Interviewer: The target is a SprT-like domain-containing protein from Nostocales: MNLKTLQQSCQKWQQILKLMDWDVSVKVVSSEEIDDAEGLVTWDLGKKVADIKIAKPEEYSTDAMRPHNIEHTLVHELLHLHFAPFNVKAGLKATSQEQAINAIAEALVNLKKQR

The starting nanobody, numbered sequentially along its chain, is: DVQLVESGGGLVQAGGSLRVSCAASGRTSSINVYGWFRQAPGKEREFVAAIIGISDRPYYADSVKGRFTISRDSAKNTVYLQMNSLKPEDTAVYYCAALAAHSMYDLDDPEYYDYWGQGTQVTVSS

Modelled complex:
């Protein structure tokens, strides 16, 4: 997925997720830049500005139980913006939030594919 | 580790223009936001402008909107602040700052910025 297509996909998912009040930028980066994570989002909640970095697909293992999917990662990072006001940083709450976001992102992406 | 070096400050008459530059070196790929702050004698450091490193989208303090332009040359790892229609109240030391990725940040708040330059003096005479 090239940069222009990724930015267009981001805008479409912002509409679906009701996040059009956020100013979101997205870029593909080396996984080294984000400490070998699949994606990273940072935000300014007051100004509703966010930046999403997604690791290059070729830098992921394809042997995982769930194959890497740029669109899934994008939706996952966007969903964090809905949870941003709760300010969950660590512990069981943070782990539970991450698991919920991942499950919701997977469900939404799969439903979109069926349409 | 990131190092920031400002240049281009000086003396200019009111109504004039000046461009200050900030050269970034080190692990600049980790930088999320570049910002300009300024501090006049006896006052607190105030936000001037910021640019998002991933998108080059600019943000400005109300006091400088329409007069100042922030831009970036990613090939040179350099951030610019073009200052037009300068007023005596723009006199200050101008600081370049950089913010690495954090889950949450505030563009206006200097406490969120991880790296700072030494500053460059801008003096606007009447």
């Amino acid at each position: 997925m090239n940069l222009k297509t990724l930015q267009q996909s981001c805008q479409k998912w912002q509409q679906i997720l009701k996040l059009m009040d956020w100013d979101v930028s997205v870029k593909v980066v080396s996984s080294e830049e984000i400490d070998d994570a699949e994606g990273l989002v940072t935000w300014d909640l007051g100004k509703k500005v966010a930046d999403i970095k997604i690791a290059k697909p070729e830098e992921y293992s394809t042997d995982a139980m769930r194959p890497h999917n740029i669109e899934h990662t994008l939706v996952h990072e966007l969903l964090h913006l809905h949870f941003a006001p709760f300010n969950v940083k660590a512990g069981l709450k943070a782990t539970s939030q991450e698991q919920a976001i991942n499950a919701i992102a997977e469900a939404l992406v799969n439903l979109k594919k069926q349409r | 580790d990131v190092q920031l070096v400002e240049s281009g400050g000086g003396l200019v008459q009111a109504g004039g223009s000046l461009r200050v530059s900030c050269a970034a070196s080190g692990r600049t790929s980790s930088i999320n936001v570049y910002g300009w702050f300024r501090q006049a004698p006896g006052k607190e450091r105030e936000f001037v402008a910021a640019i998002i490193g991933i998108s080059d989208r600019p943000y400005y303090a109300d006091s400088v909107k329409g007069r100042f332009t922030i831009s970036r040359d990613s090939a040179k790892n350099t951030v610019y602040l073009q200052m037009n229609s300068l007023k005596p109240e723009d006199t200050a030391v101008y600081y370049c700052a950089a913010l690495a990725a954090h889950s949450m940040y505030d563009l206006d708040d200097p406490e969120y910025y991880d790296y700072w330059g030494q500053g460059t003096q801008v003096t606007v005479s009447s």

Designer: All structures and binding outcomes here are computed predictions, and none comes from an assay.

Interviewer: True or false: a design with S29T, Y59H and D106E should outperform the starting nanobody.

Designer: False, it is predicted to underperform. Originally, S29 in CDR1 rests against target E33, Y59 in CDR2 hydrogen-bonds to target D23 and touches V49, and D106 in CDR3 pairs with target K47. The variant has no reliable pose, so I can't single out a cause.

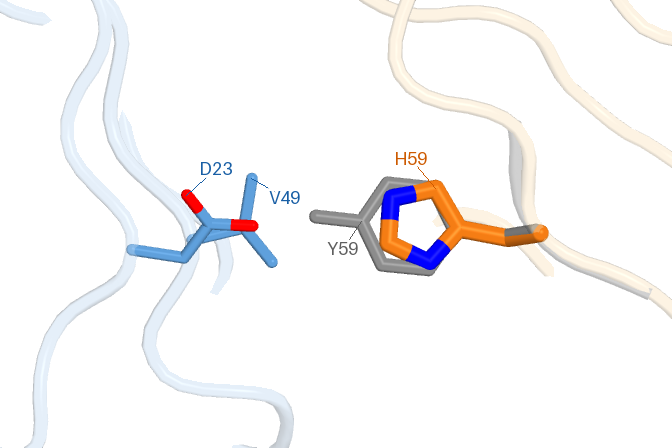
Y59H, overlaid on the earlier pose near target D23 and V49, with the old side chain gray, the new one orange and target residues blue. Here and below, any dashes link polar atoms that lie close in one sampled model; only those that persist from model to model count as bonds in the text.

Interviewer: Does Y105F, in CDR3, compromise binding?

Designer: Yes, according to the prediction. Y105 lies against target T42, W43 and D44 and shares a backbone hydrogen bond with W43. Phenylalanine lacks only the hydroxyl, yet its pose is uncertain. I infer that the hydroxyl matters, though the contacts don't show how.

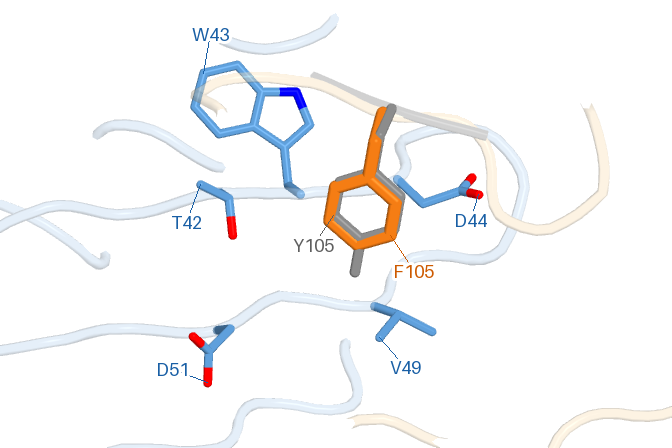
Y105F beside target T42, W43 and D44.

Interviewer: In what direction, if any, would I54L, S103P and M104G move binding?

Designer: Sharply upward in the prediction, making this design the incumbent. In CDR2, L54 still covers target S25, K27 and D51, but not V26. In CDR3, P103 stays against target W43 without serine's backbone hydrogen bond, and G104 gives up most of methionine's contact there. Lost contacts don't explain a gain; perhaps proline and glycine suit the loop's bound shape.

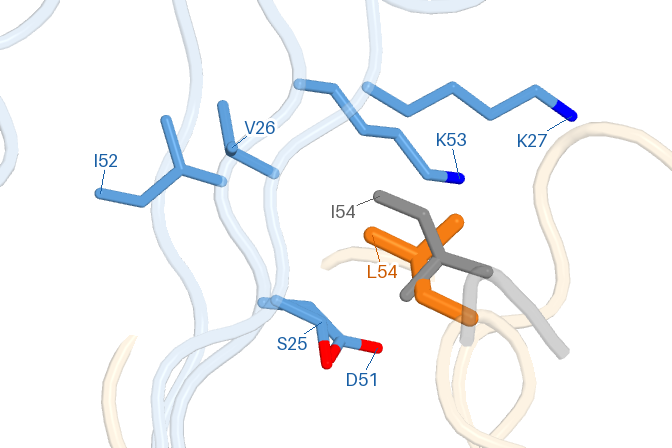
I54L near target S25, K27 and D51.

Interviewer: Should A101Q bind worse than the incumbent?

Designer: No, it should bind better, and it is kept. In CDR3, alanine only grazes target L40 and T42. Glutamine reaches far enough to lie against L40 and hydrogen-bond to target K53 and the backbone of E33. Its amide can both donate and accept, which probably suits those partners.

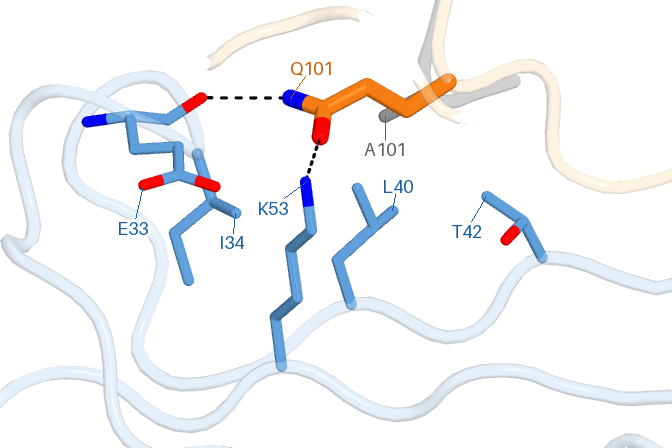
A101Q among target E33, L40 and K53.

Interviewer: Would I52S, Y105F and L107I together mature affinity?

Designer: No, predicted affinity erodes badly, and no dependable pose emerges. In the incumbent, I52 in CDR2 touches target V49, Y105 covers target T42 through D44, and L107 in CDR3 leans on target K47. Y105F is a suspect, having already fared poorly alone.

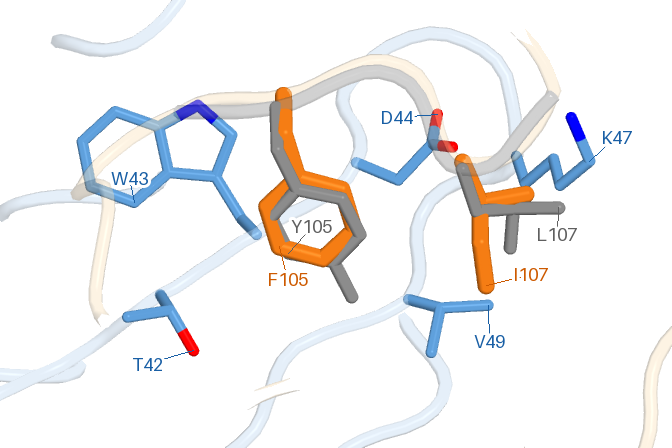
Y105F and L107I near target W43, D44 and K47.

Interviewer: True or false: R27Y, L54Y and R57F would beat the incumbent.

Designer: False, the design is predicted to fall far behind, with its placement unresolved. R27 in CDR1 and R57 in CDR2 form salt bridges with target D35 and D23, which uncharged rings cannot replace. That may be the cost, but tyrosine also adds bulk where L54 meets target S25, K27 and D51.

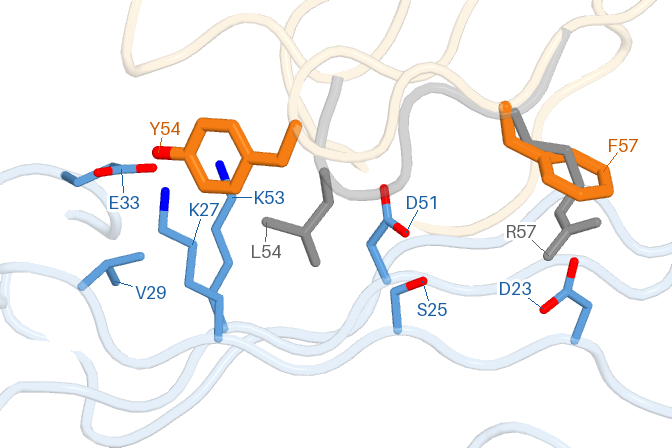
L54Y and R57F, overlaid on the earlier pose near target D23, K27 and D51.

Interviewer: Do S55N, Y59F and Y105L compromise binding?

Designer: Yes, severely in the model, although local contacts look intact. In CDR2, N55 hydrogen-bonds to target S25, which serine only brushed, and F59 adds target V49 to its K47 contact. L105 keeps tyrosine's partners. Elsewhere, binder R57 and H102 gain hydrogen bonds, while S29 loses target E33 and K53, and D106 loses its salt bridge. Those losses may contribute, but no mutation is isolated.

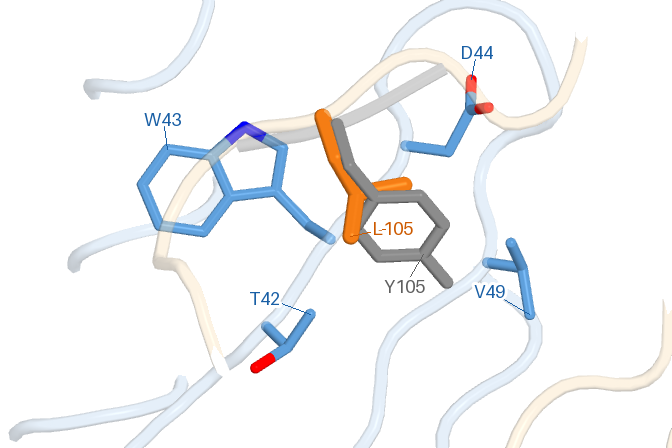
Y105L beside target T42, W43 and D44.

Interviewer: Which way would Q101G, G104S and D108T move binding?

Designer: Steeply downward, the prediction says, with no trustworthy pose. All three sit in CDR3. Glycine cannot supply Q101's links to target E33, L40 and K53, and threonine lacks the charge that pairs D108 with target K47. Serine at 104, near target W43, may also restrict the backbone.

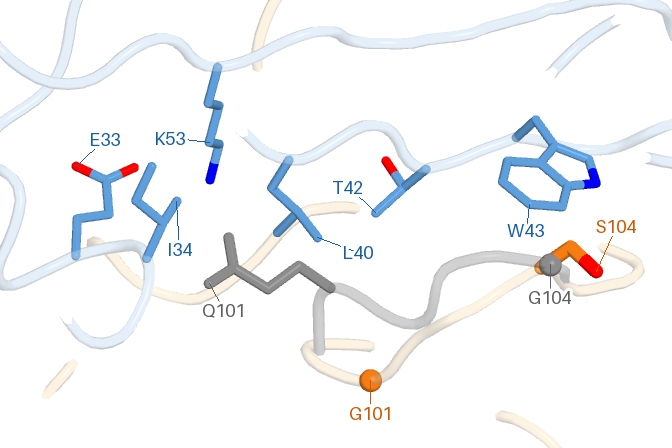
Q101G and G104S, overlaid on the earlier pose near target E33, L40, W43 and K53.

Interviewer: Should a design with L54I, P103A and D106T bind worse?

Designer: No, about the same is expected, so the incumbent stays. I54 keeps leucine's partners, and A103 touches target W43 and bonds to its backbone, as P103 does in the incumbent. T106 loses the salt bridge to target K47 but also removes a negative charge beside target D44, so those effects may cancel.

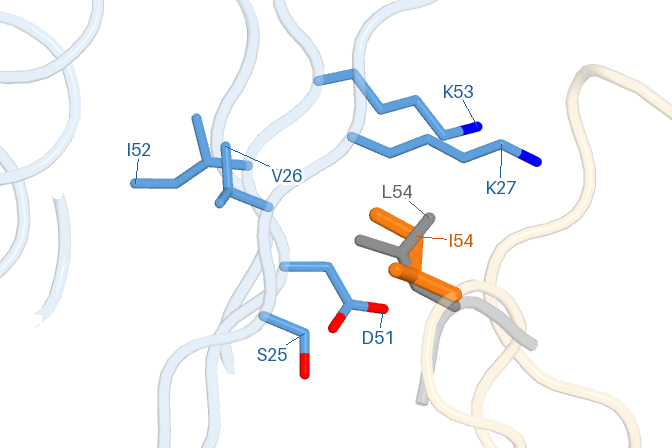
L54I near target S25, K27 and D51.

Interviewer: Would I52N count as affinity maturation?

Designer: No, computed affinity falls. Asparagine trades isoleucine's nonpolar contact with target V49 for a hydrogen bond to target D51, while binder Y59 shifts from target K47 to V49. The new bond may not repay the cost of stripping water from polar groups.

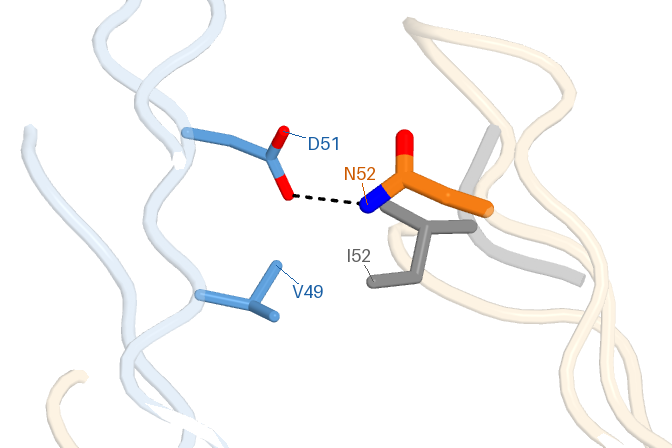
I52N near target V49 and D51.

Interviewer: True or false: R27Y, L54W and H102R would outperform the incumbent.

Designer: False, they are predicted to do worse. W54 adds contact with target V26, R102 in CDR3 skims target T42 and W43 as histidine did, and binder R57 gains a bond to target S25. But Y27 has no lasting contact to replace the salt bridge to target D35, and binder S29 lets go of E33 and K53. A loosened CDR1 is a plausible cause.

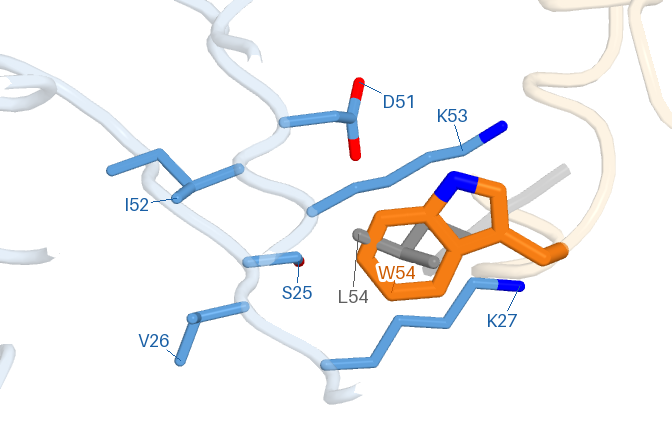
L54W near target S25, V26, K27 and D51.

Interviewer: Does L107I alone compromise binding?

Designer: No, it matches the incumbent in the prediction and isn't kept. Isoleucine, similarly nonpolar, preserves the contact with target K47 and the backbone hydrogen bond to D44. Binder S29 loses its bond to target K53, and D106 its salt bridge, without evident net cost.

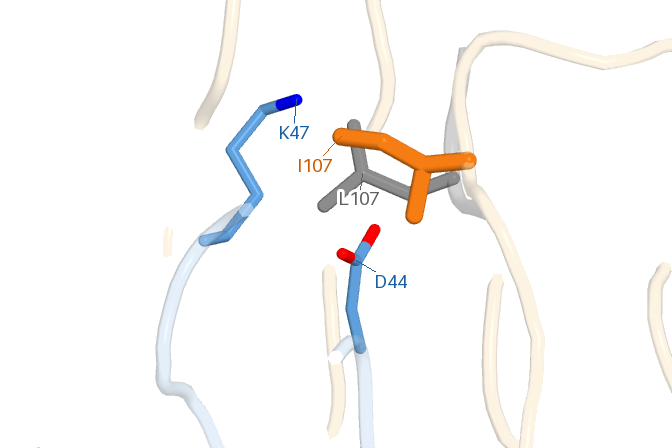
L107I beside target D44 and K47.

Interviewer: Where would V33A, H102R and L107I take binding?

Designer: Upward in the model, and this design becomes the incumbent. Position 33 in CDR1 has no persistent target contact either way, and I107 keeps leucine's contacts. R102 now hydrogen-bonds through its backbone to target T42. Binder S55 and R57 gain bonds to target S25, and R57 to the D23 backbone, while I52 loses V49 and D106 its salt bridge. The loops may settle better, but neither V33A nor H102R can take sole credit.

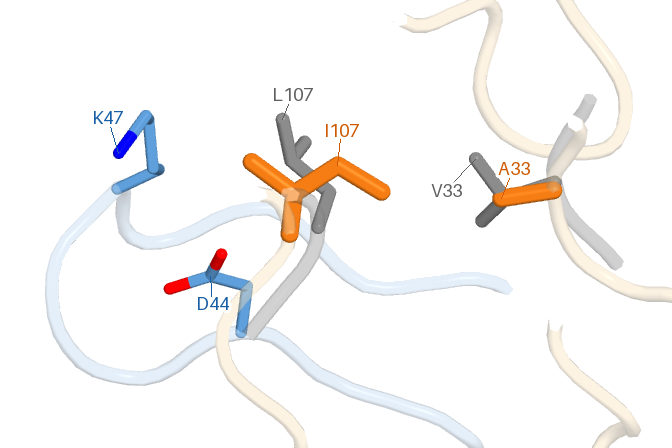
L107I and V33A, with target D44 and K47.

Interviewer: Should L54F bind worse than this incumbent?

Designer: No, it should bind about equally, so leucine stays. Phenylalanine covers the same target residues, S25, V26, K27 and D51, though leucine's backbone bond to D51 disappears. This patch seems to accept a ring without rewarding it.

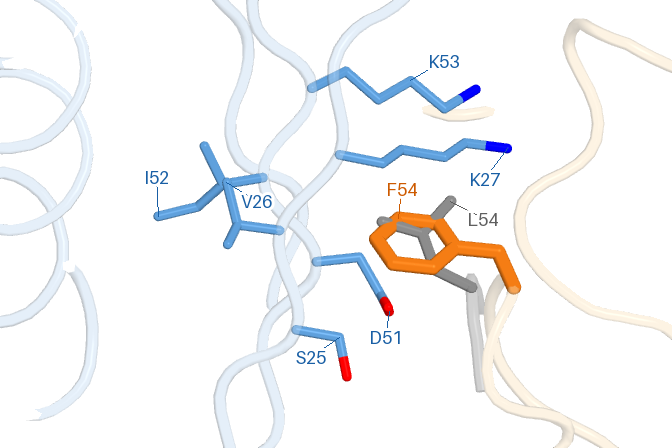
L54F near target S25, V26, K27 and D51.

Interviewer: Is Y105N an affinity-maturing mutation?

Designer: No, it erodes modelled affinity. Asparagine keeps the backbone bond with target W43 and adds another hydrogen bond to that backbone, but loses tyrosine's packing across T42, W43 and D44. Given phenylalanine's earlier result, the site appears to want ring and hydroxyl together.

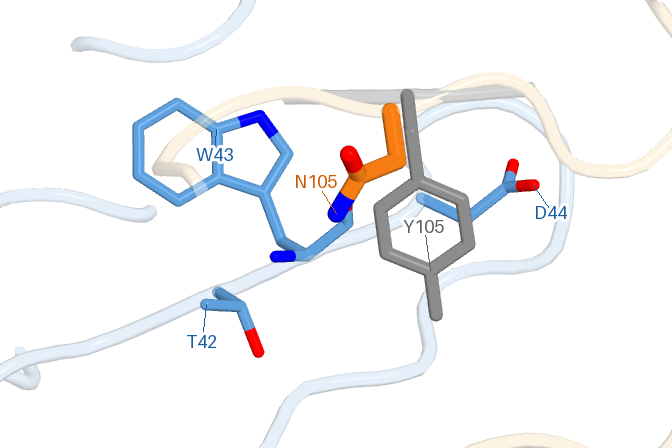
Y105N beside target T42, W43 and D44.

Interviewer: True or false: S29T, L54Y and R102K would surpass the incumbent.

Designer: False, weaker binding is predicted. T29 only grazes target E33 and K53, which serine engaged. Y54 shifts from target S25 and V26 toward K53, and K102 loses the backbone bond to T42. Binder S55 and R57 also shed contacts, suggesting a disturbance spread over all three loops.

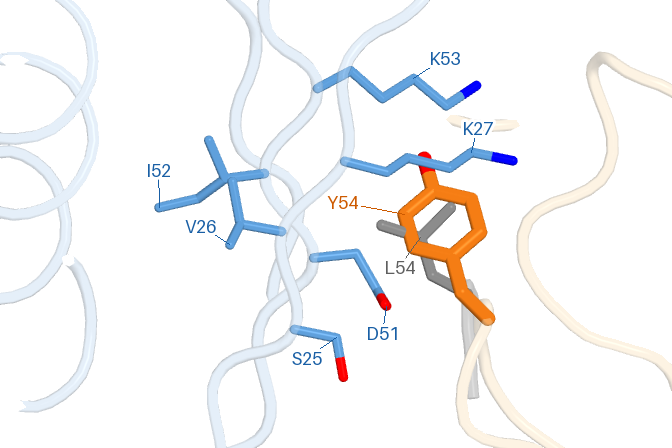
L54Y near target S25, K27, D51 and K53.

Interviewer: Do L54Y, R57Q and D108S compromise binding?

Designer: Yes, heavily in the prediction, and the pose is unreliable. Glutamine cannot reproduce R57's salt bridges to target D23 and D51, nor serine D108's to K47. Losing those charge pairs is a likely burden, though tyrosine also replaces the well-seated L54.

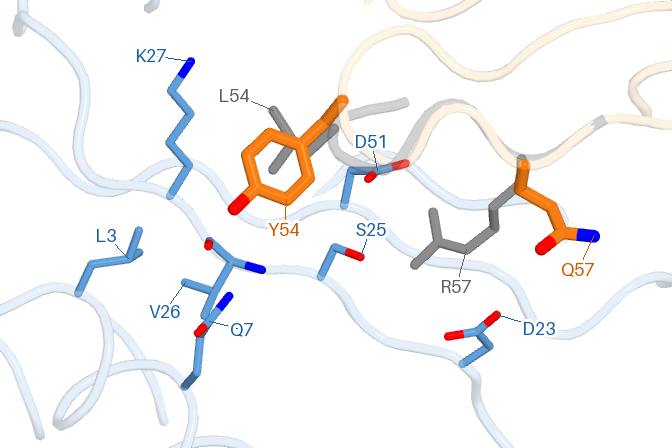
L54Y and R57Q, overlaid on the earlier pose near target D23, S25 and D51.

Interviewer: In what direction would S29N move binding?

Designer: Predicted binding stays put, and so does the incumbent. Asparagine, also small and polar, retains serine's contact with target E33 and its backbone hydrogen bond to K53.

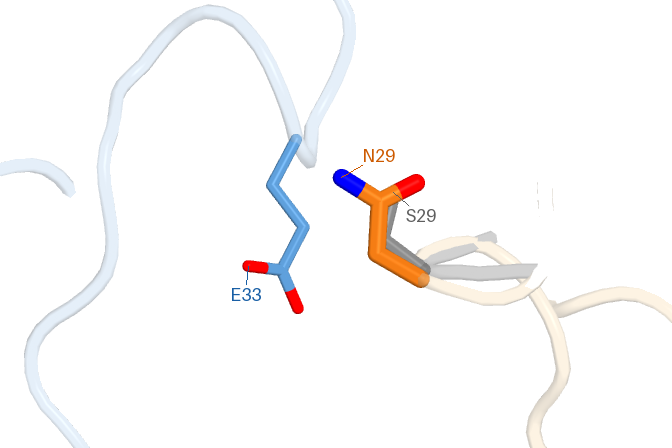
S29N beside target E33.

Interviewer: Which design comes out best overall?

Designer: The one carrying V33A, I54L, A101Q, H102R, S103P, M104G and L107I, which is predicted to bind far better than the start, with a confidently modelled interface: DVQLVESGGGLVQAGGSLRVSCAASGRTSSINAYGWFRQAPGKEREFVAAIIGLSDRPYYADSVKGRFTISRDSAKNTVYLQMNSLKPEDTAVYYCAALAQRPGYDIDDPEYYDYWGQGTQVTVSS

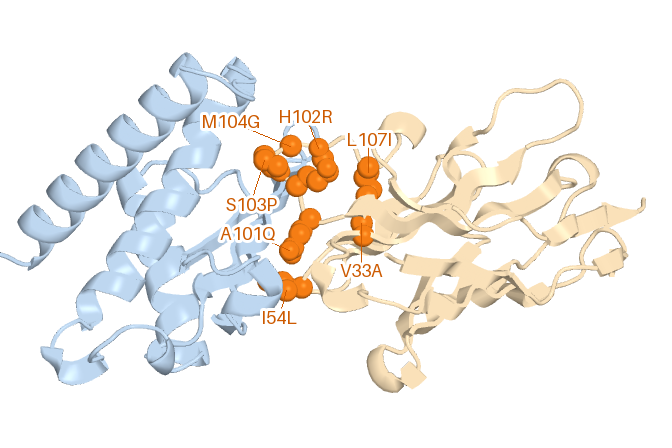
The final complex, with the target pale blue, the binder pale orange and side chains that differ from the start as orange spheres.

Interviewer: What does this target want from a binder?

Designer: The predictions favor a CDR3 that follows the target's strand from T42 to D44, making backbone hydrogen bonds from binder positions 102, 103, 105 and 107. They favor tyrosine at 105, glutamine at 101 to reach target E33, L40 and K53, and leucine or isoleucine at 107 against target K47. P103 and G104 arrive with the largest gain, though only as part of a group, and proline may be replaceable.

In the other loops, they favor a hydrophobic leucine, isoleucine or phenylalanine at binder 54, isoleucine over asparagine at 52, and serine or asparagine at 29. Charges should complement the target: binder R27 for D35, R57 for D23 and D51, and D108 for K47. Every design removing one of those ranks lower, although always with other mutations present. Binder D106's salt bridge looks dispensable.

They argue against replacing Y105, and against trading nonpolar packing for an extra hydrogen bond at 52 or 105. Tyrosine or tryptophan at 54 and threonine at 29 also deserve caution, since they appear only in combinations predicted to bind worse.